# Interface mutations in a minibinder against a histidine kinase domain

The target was a bacterial signal transduction histidine kinase dimerisation/phosphoacceptor domain-containing protein.

Target sequence: MDINIVRHCLHELNNYITGILGYSQLLAKKEMPEDIKTMVEKINLAANKAADAAKKILAEIHNNNERG

Starting binder sequence: SKKMILDQFEAFESFATAFIDFVDFAKKNGKGDDTSELIKNLEKMFRVLSKIAKETGLDEAADEISAAYNFFKKIIKS

Modelled complex:
């Protein structure tokens, strides 16, 4: 496993997730049914979980690679 | 561990599912043209997830990412 490749990929992953959340919030400001607000809130919650998951993966690969 | 890393991929699948639902809703409400940047970012996300899975030796996660991406393509196509 190349830890530098995985670390870079995890940073890119977080950037794409942040971009998706941002674009979703912009789209939700357009004239849309009220339900769109709930869907953006679900995306935001899922984005937070995904960011946490990325941090856990990064910590795990760093820990496994330090001595190995 | 690989199992610990594998468990984290569930969060990315949940995110993709929530986003796919949002894109579908936006298309059904006449905002399909405004979803192009969202779709591009999601496709890049799937590519990077697949690369992470391959580099960490997680074949099961790679299969799940492929299945999610194929499902996403069906939503976009419709």
């Amino acid at each position: 496993m190349d830890i530098n490749i995985v670390r870079h990929c995890l940073h890119e992953l977080n950037n794409y997730i942040t971009g998706i959340l941002g674009y979703s919030q912009l789209l939700a400001k357009k004239e849309m049914p009220e339900d769109i607000k709930t869907m953006v809130e679900k995306i935001n919650l899922a984005a937070n979980k995904a960011a946490d998951a990325a941090k856990k993966i990064l910590a795990e690969i760093h820990n496994n690679n330090e001595r190995g | 561990s690989k199992k610990m890393i594998l468990d984290q991929f569930e969060a990315f699948e949940s995110f993709a599912t929530a986003f796919i639902d949002f894109v579908d809703f936006a298309k059904k409400n006449g905002k399909g043209d405004d979803t192009s940047e969202l779709i591009k970012n999601l496709e890049k996300m799937f590519r990077v997830l697949s690369k992470i899975a391959k580099e960490t030796g997680l074949d099961e996660a790679a299969d799940e990412i492929s299945a999610a991406y194929n499902f996403f393509k069906k939503i976009i196509k419709s």

Every structure and binding outcome described here was computationally predicted rather than measured.

## The first binder helix and its surroundings

Candidate 1 introduced Ser1Ala, Phe12Gln, Ala18Met and Asn29Asp into the binder and gave a large predicted loss against the starting design. Phe12, on the first helix, had rested against target Leu13, Ile17, Ala50, Ala53, Ala54 and Ile57, whereas Gln12 made no lasting contact. Asp29 also let go of target Met32 and Pro33. A polar amide probably suited the nonpolar patch around position 12 poorly, although its effect was not isolated.

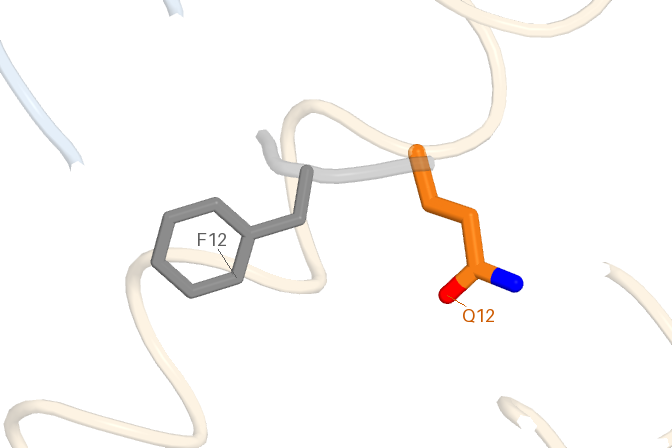
Phe12Gln with the old binder overlaid on the new pose, old side chain gray and new orange; target residues, blue in close-ups, are too distant to appear. Only one of the repeated predictions is pictured each time, with dashes for its possible hydrogen bonds; the text goes by what most predictions agree on, which may be fewer bonds.

Candidate 2 carried Ile5Leu, Phe19Leu, Phe22Tyr and Phe25Arg, and its predicted gain made it the running best. Tyr22 kept the old ring's packing and added hydrogen bonds to the backbone of target Ser24 and Ala28. Arg25 formed a salt bridge with target Asp35 while still lying against Ile36 and Met39. Leu19 reached target Ile43, and Leu5 kept its predecessor's contacts. Adding polar bonds while retaining most packing may have helped.

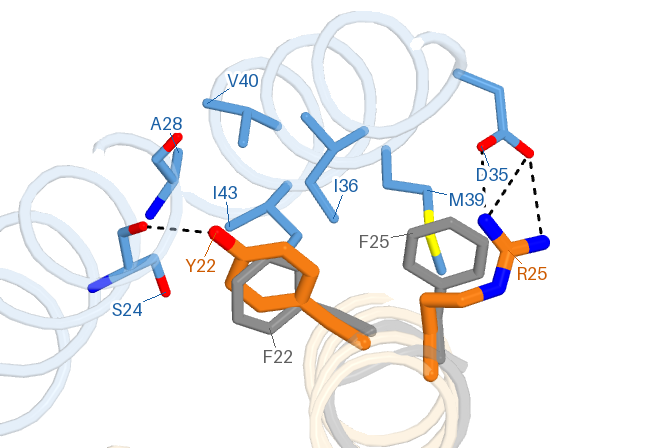
Phe22Tyr and Phe25Arg with target Ser24, Ala28, Asp35, Ile36 and Met39.

Phe15Gln and Ala26Asp, in candidate 3, caused a large predicted loss. Phe15 had covered target Ile17, Ile20, Ala46, Ala47 and Ala50; the binder now shifted, leaving Gln15 against target Lys42 and Ile43. Asp26 lost the alanine's contact with target Leu27. Either mutation could have been responsible, since each put a polar group where a nonpolar contact had been.

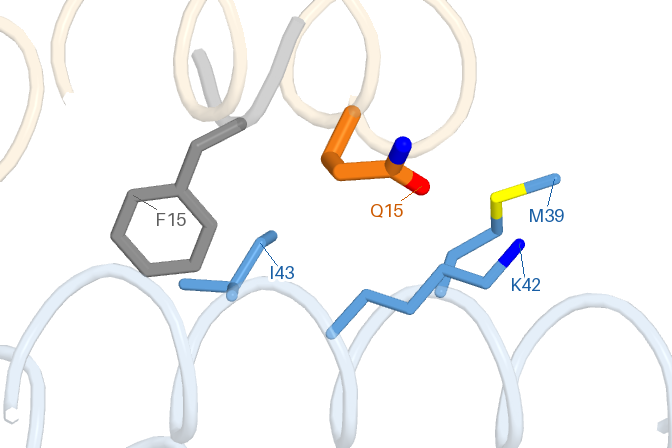
Phe15Gln with target Met39, Lys42 and Ile43, the old binder overlaid on the new pose.

Candidate 4 combined Gln8Met, Leu19Tyr, Ala26Ser and Leu42Lys, with a large predicted loss. The binder could not be placed reliably, so its new contacts were unknown. Leu19 had met target Ile20 and Ile43, and Leu42 had grazed the same Ile20. Extra bulk or charge near these aliphatic residues was a possible cause.

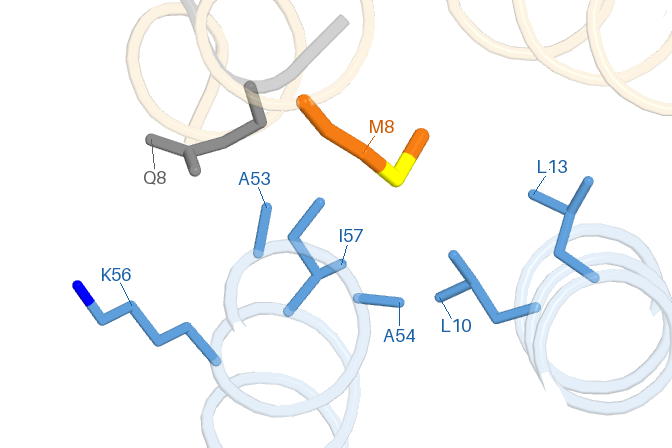
Gln8Met with target Leu13, Ala53, Lys56 and Ile57.

Ser1Val and Phe12Leu gave candidate 5 a large predicted loss. Previously, the Ser1 backbone had hydrogen-bonded to target Glu60, and Phe12 had spanned the patch between target Leu13 and Ile57. No dependable binding arrangement emerged, so contacts could not show which mutation mattered.

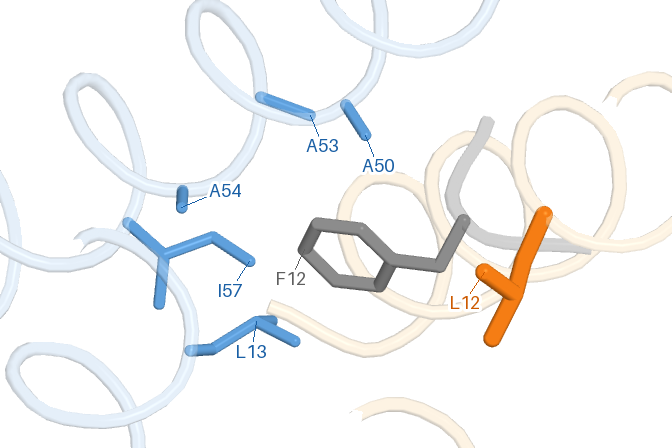
Phe12Leu with target Leu13, Ala50, Ala53, Ala54 and Ile57.

For candidate 6, with Gln8Tyr and Glu55Tyr, a large loss was predicted. Gln8 had lain along target Ala53, Lys56 and Ile57. Tyr8 reached toward target Leu13 and Ala50, which binder Phe12 no longer touched, suggesting that the rings competed for one site. On the second helix, Tyr55 preserved a hydrogen bond to the backbone of target Asp2.

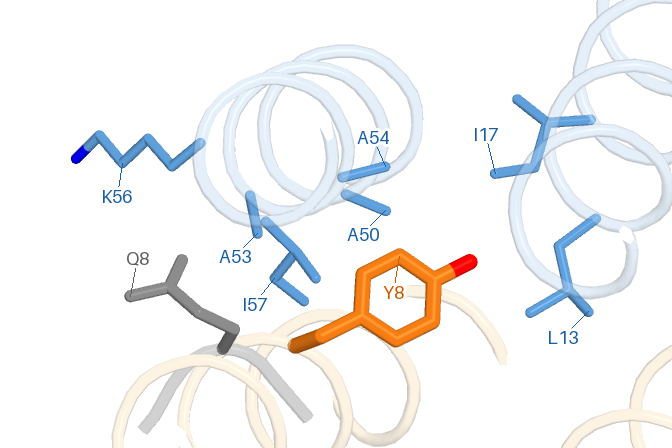
Gln8Tyr with target Leu13, Ala50, Ala53 and Ala54.

Candidate 7 paired Tyr22Ile with Ala26Tyr and left predicted binding about level, so neither was kept. Ile22 touched only target Met39 and Ile43 and lacked the tyrosine's hydrogen bonds. Tyr26, however, bonded to the backbone of target Leu27 and reached Glu31 and Ile36. A ring one helical turn along may have compensated for the one removed.

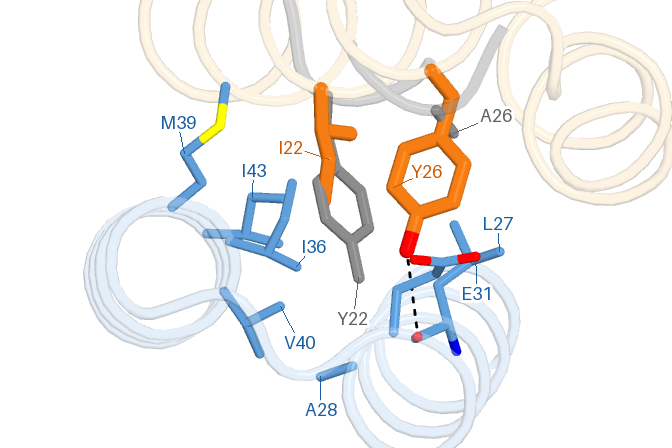
Tyr22Ile and Ala26Tyr with target Leu27, Glu31, Ile36, Met39 and Ile43.

## The second binder helix and the interface margins

Ala11Tyr and Glu55Gln made no appreciable predicted difference in candidate 8. Tyr11 settled against target Lys49 and Ala53, which alanine had only brushed. Gln55 retained the hydrogen bond to the backbone of target Asp2 and contact with Ile5 and Val6, so these interactions apparently did not need a negative charge.

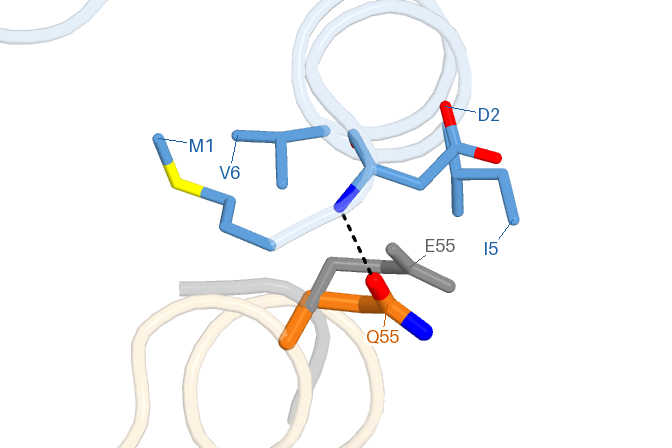
Glu55Gln with target Met1, Asp2, Ile5 and Val6.

Candidate 9 placed Asn41Leu and Met45Ile in the second helix, yielding a predicted gain and a new running best. Leu41 kept the contact with target Ile20, Ile45 kept that with target Leu13, and both now met target Tyr16. Aliphatic side chains plausibly covered this aromatic ring better, outweighing the contacts lost between binder Leu5 and target Glu60 and between binder Leu38 and target Ile20.

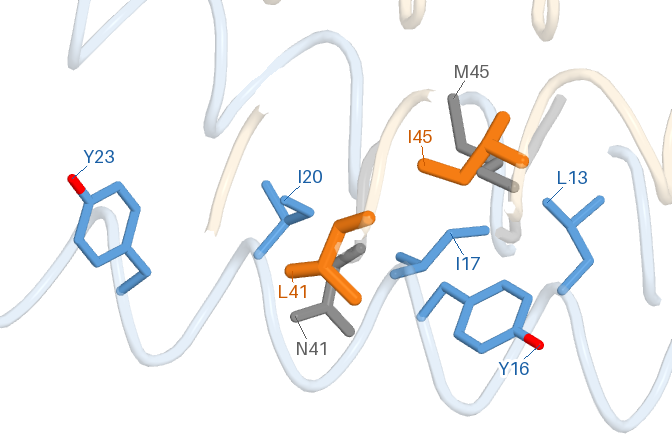
Asn41Leu and Met45Ile with target Leu13, Tyr16 and Ile20.

With Met4Thr, Asn29Phe, Lys44Gly and Glu55Met, candidate 10 showed a large predicted loss. Thr4 no longer reached target Lys56, Gly44 scarcely met target Tyr16, and Met55 lost the hydrogen bond to target Asp2. Closer contact between Phe29 and target Ile36 evidently did not compensate. Because the changes were spread across the interface, no single cause could be assigned.

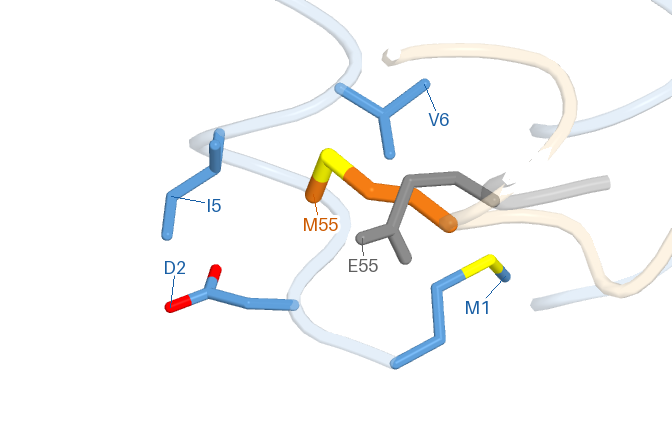
Glu55Met with target Met1, Asp2, Ile5 and Val6.

Candidate 11, bearing Phe15Leu and Asp34Glu, was predicted to be on a par with the running best. Leu15 gave up target Ile17 but held Ile20, Ala46, Ala47 and Ala50, while Glu34 added a salt bridge to target Lys30. Position 15 seemed to need nonpolar character more than a ring, though the salt bridge could have masked a cost.

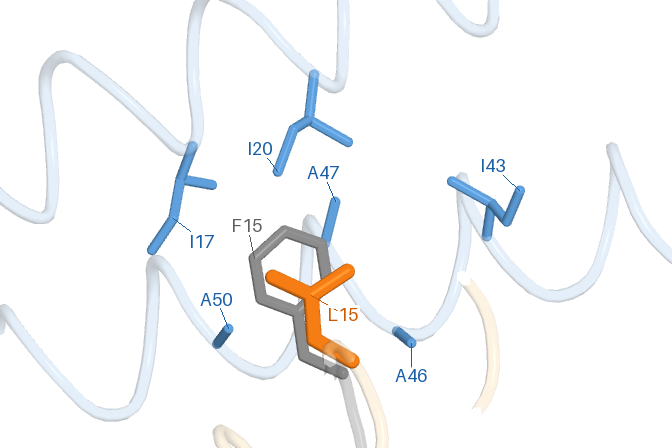
Phe15Leu with target Ile17, Ile20, Ala46, Ala47 and Ala50.

Ala11Arg and Lys51Gly brought candidate 12 neither a predicted gain nor a loss. Arg11 lay against target Lys49 and Ala53 and formed a salt bridge with Asp52, but also approached the like charge of target Lys56. Gly51 gave up the lysine's contacts with target Ile5 and Cys9. Favorable and unfavorable effects may have canceled.

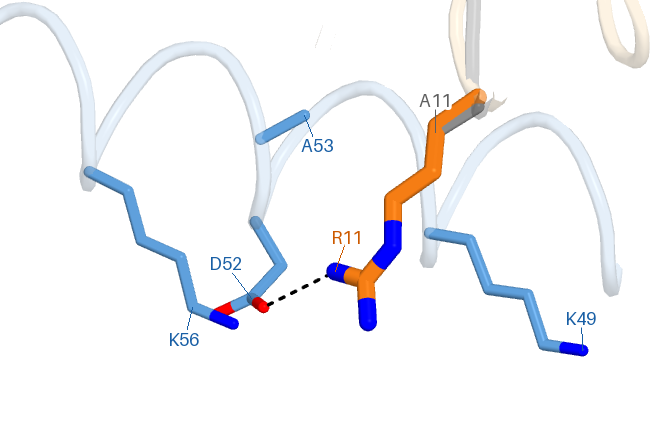
Ala11Arg with target Lys49, Asp52, Ala53 and Lys56.

## The nonpolar core and its flanks

Candidate 13 contained Met4His, Phe12Ile, Val48Lys and Ile52Leu; the result was a predicted loss. Ile12 retained target Ala50, Ala53 and Ala54 but fell short of Leu13 and Ile57, and His4 lost target Lys56. Lys48 gained a salt bridge with target Glu12, while Leu52 traded target Cys9 for Val6 and Ile57. Thinner packing at the center may have outweighed these additions.

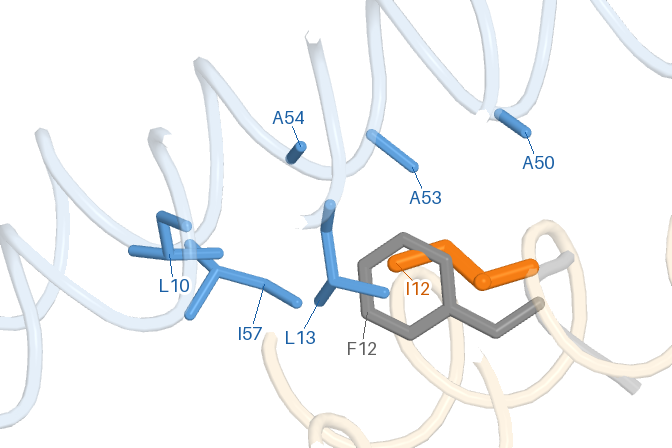
Phe12Ile with target Leu13, Ala50, Ala53, Ala54 and Ile57.

In candidate 14, Phe12Leu and Leu41Ile left predicted binding essentially unchanged. Leu12 held target Leu13, Ala50 and Ala53 but not Ala54 or Ile57, and Ile41 maintained contact with target Tyr16 and Ile20. Leucine was thus tolerated at position 12 here, suggesting that the loss in candidate 5 depended on Ser1Val or on the earlier sequence background.

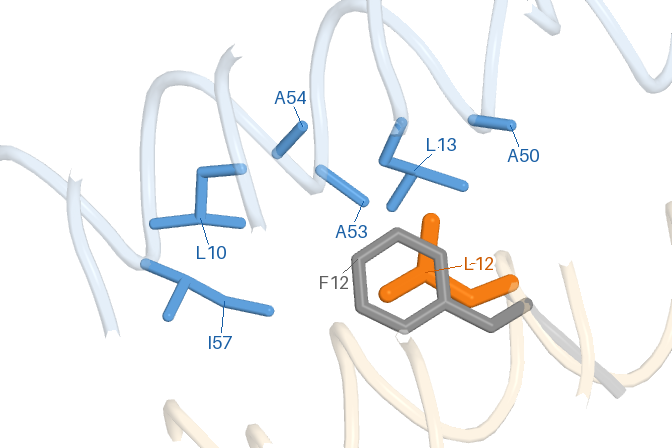
Phe12Leu with target Leu10, Leu13, Ala50, Ala53 and Ile57.

Met4Trp, Leu5Tyr, Asp34Ile and Ile52Val together were predicted to be neutral in candidate 15. Trp4 added target Ile57 to the methionine's contacts, and Tyr5 stayed against that same residue. Ile34 lost a backbone hydrogen bond to target Tyr23, but binder Asp33 formed a salt bridge with target Lys30. Val52 lost target Cys9. The contacts appeared to be redistributed without net benefit.

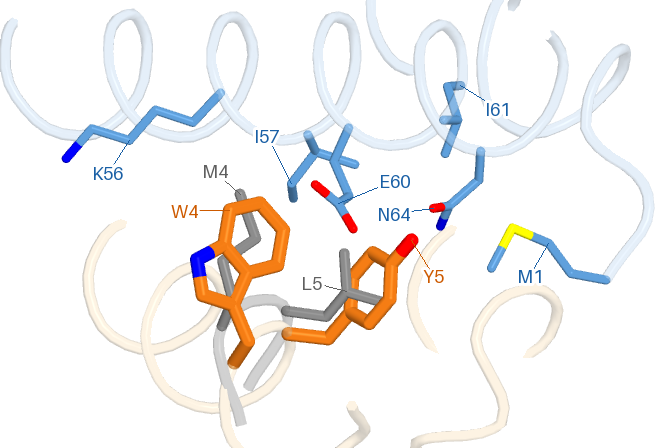
Met4Trp and Leu5Tyr with target Lys56, Ile57 and Glu60.

Candidate 16 joined Tyr22Met with Ile52Val and incurred a predicted loss. Met22 kept target Leu27, Val40 and Ile43 and added Ser24 and Ile36, so its own contacts did not explain the result. The shorter Val52 lost target Leu10, binder Ala18 and Leu19 parted from target Ile43, and Arg25 left target Ile36. Looser neighboring packing may have contributed.

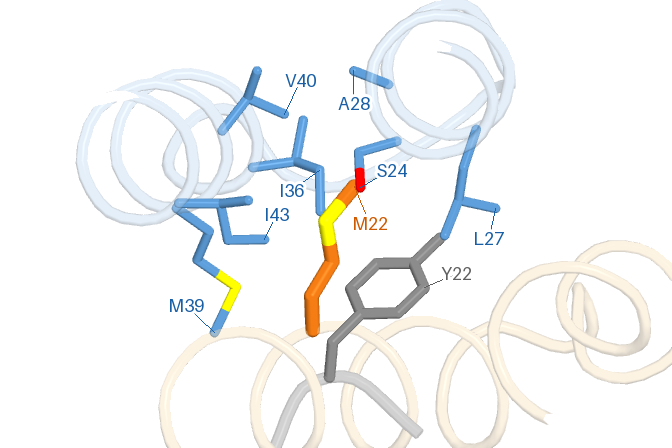
Tyr22Met with target Ser24, Leu27, Ile36, Val40 and Ile43.

Candidate 17 applied Ala11Tyr and Glu55Gln again, now to a running best containing Leu41 and Ile45, with little predicted change. As before, Tyr11 met target Lys49 and Ala53, and Gln55 reproduced the glutamate's contacts. Merely reaching the surface opposite position 11 seemed insufficient for a gain.

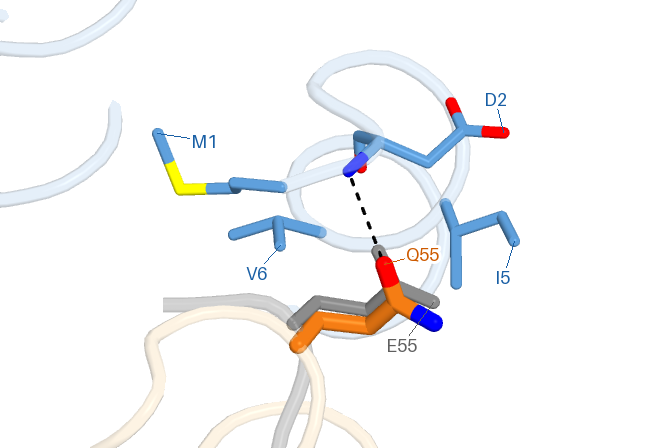
Glu55Gln beside target Met1, Asp2, Ile5 and Val6.

Ala11Ile and Leu38Ile produced a predicted gain in candidate 18, which became the running best. Ile11 rested on target Lys49 and Ala53, where alanine had made little contact, and Ile38 kept the contact with target Tyr23. Tyrosine and arginine at position 11 had reached the same residues without a gain. A compact aliphatic group may have fitted better, or Ile38 may have contributed; the contacts did not distinguish these possibilities.

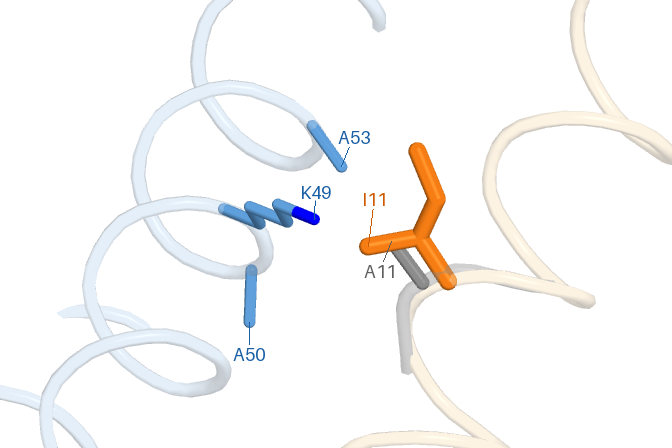
Ala11Ile with target Lys49, Ala50 and Ala53.

Candidate 19 comprised Phe12Met, Phe15Trp, Ala18Phe and Val48Ala and led to a predicted loss. Met12 and Trp15 preserved the phenylalanines' contacts, with Trp15 adding a hydrogen bond to the backbone of target Ile43. Phe18 reached target Met39, Lys42 and Ile43, whereas Ala48 lost target Tyr16. Reduced cover of that ring or crowding along the first helix might have been costly, but the contacts offered no clear explanation.

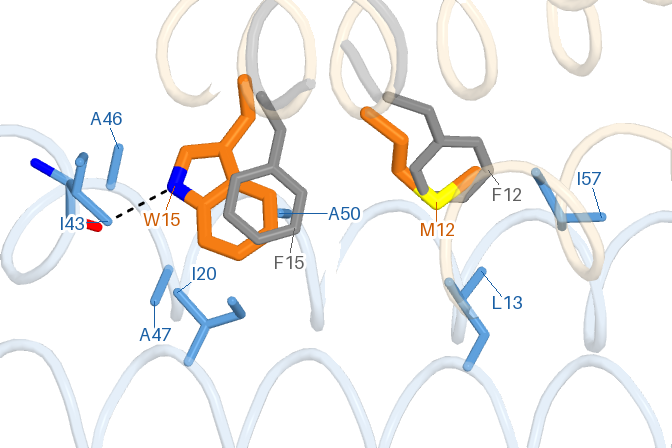
Phe15Trp and Phe12Met with target Leu13, Ile20, Ile43, Ala50 and Ile57.

## The interface as a whole

Candidate 18 was the best design overall, with a large predicted gain over the start. It carried Ile5Leu, Phe19Leu, Phe22Tyr and Phe25Arg from candidate 2, Asn41Leu and Met45Ile from candidate 9, and its own Ala11Ile and Leu38Ile.

Final binder sequence: SKKMLLDQFEIFESFATALIDYVDRAKKNGKGDDTSEIIKLLEKIFRVLSKIAKETGLDEAADEISAAYNFFKKIIKS

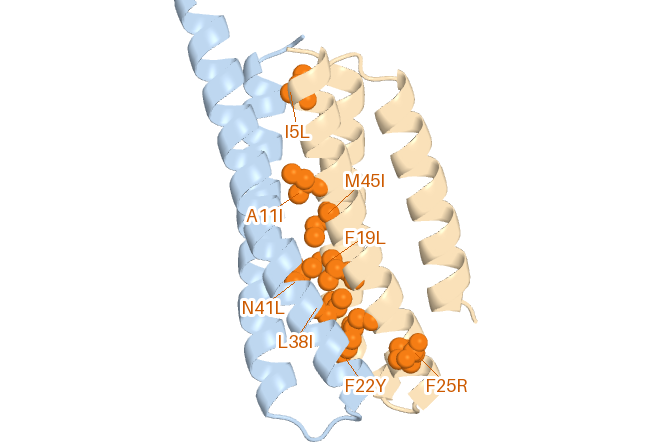
The final complex, with the target pale blue, the binder pale orange and side chains that differ from the start as orange spheres.

The predictions favored two binder helices presenting a continuous nonpolar face, with polar partners at its edges. Because mutations always came in groups, the preferences at individual positions remained inferences.

On the first helix, Phe12 and Phe15 covered the target's alanine-rich surface and the adjoining Leu13, Ile17, Ile20 and Ile57. Both positions favored sizable hydrophobic side chains, with leucine tolerated in some combinations. Aliphatic residues at 11 and 19 flanked them, and Tyr22 extended the packing to target Leu27, Ile36, Val40 and Ile43. On the second helix, aliphatic residues were favored at 41, 45 and 48, around target Leu13, Tyr16 and Ile20, with Ile38 against target Tyr23. At the edges, the favored design paired Arg25 with target Asp35 and offered the backbone of target Asp2 a hydrogen bond from position 55, where glutamate and glutamine served alike.

The predictions argued against glutamine at binder positions 12 or 15, a ring at 8 that competes with Phe12, charge at 26 or 42, and trimming 44 or 48 away from target Tyr16. Extra bulk or an extra salt bridge did not reliably bring a predicted gain; the favored designs added contacts while keeping the nonpolar core in place.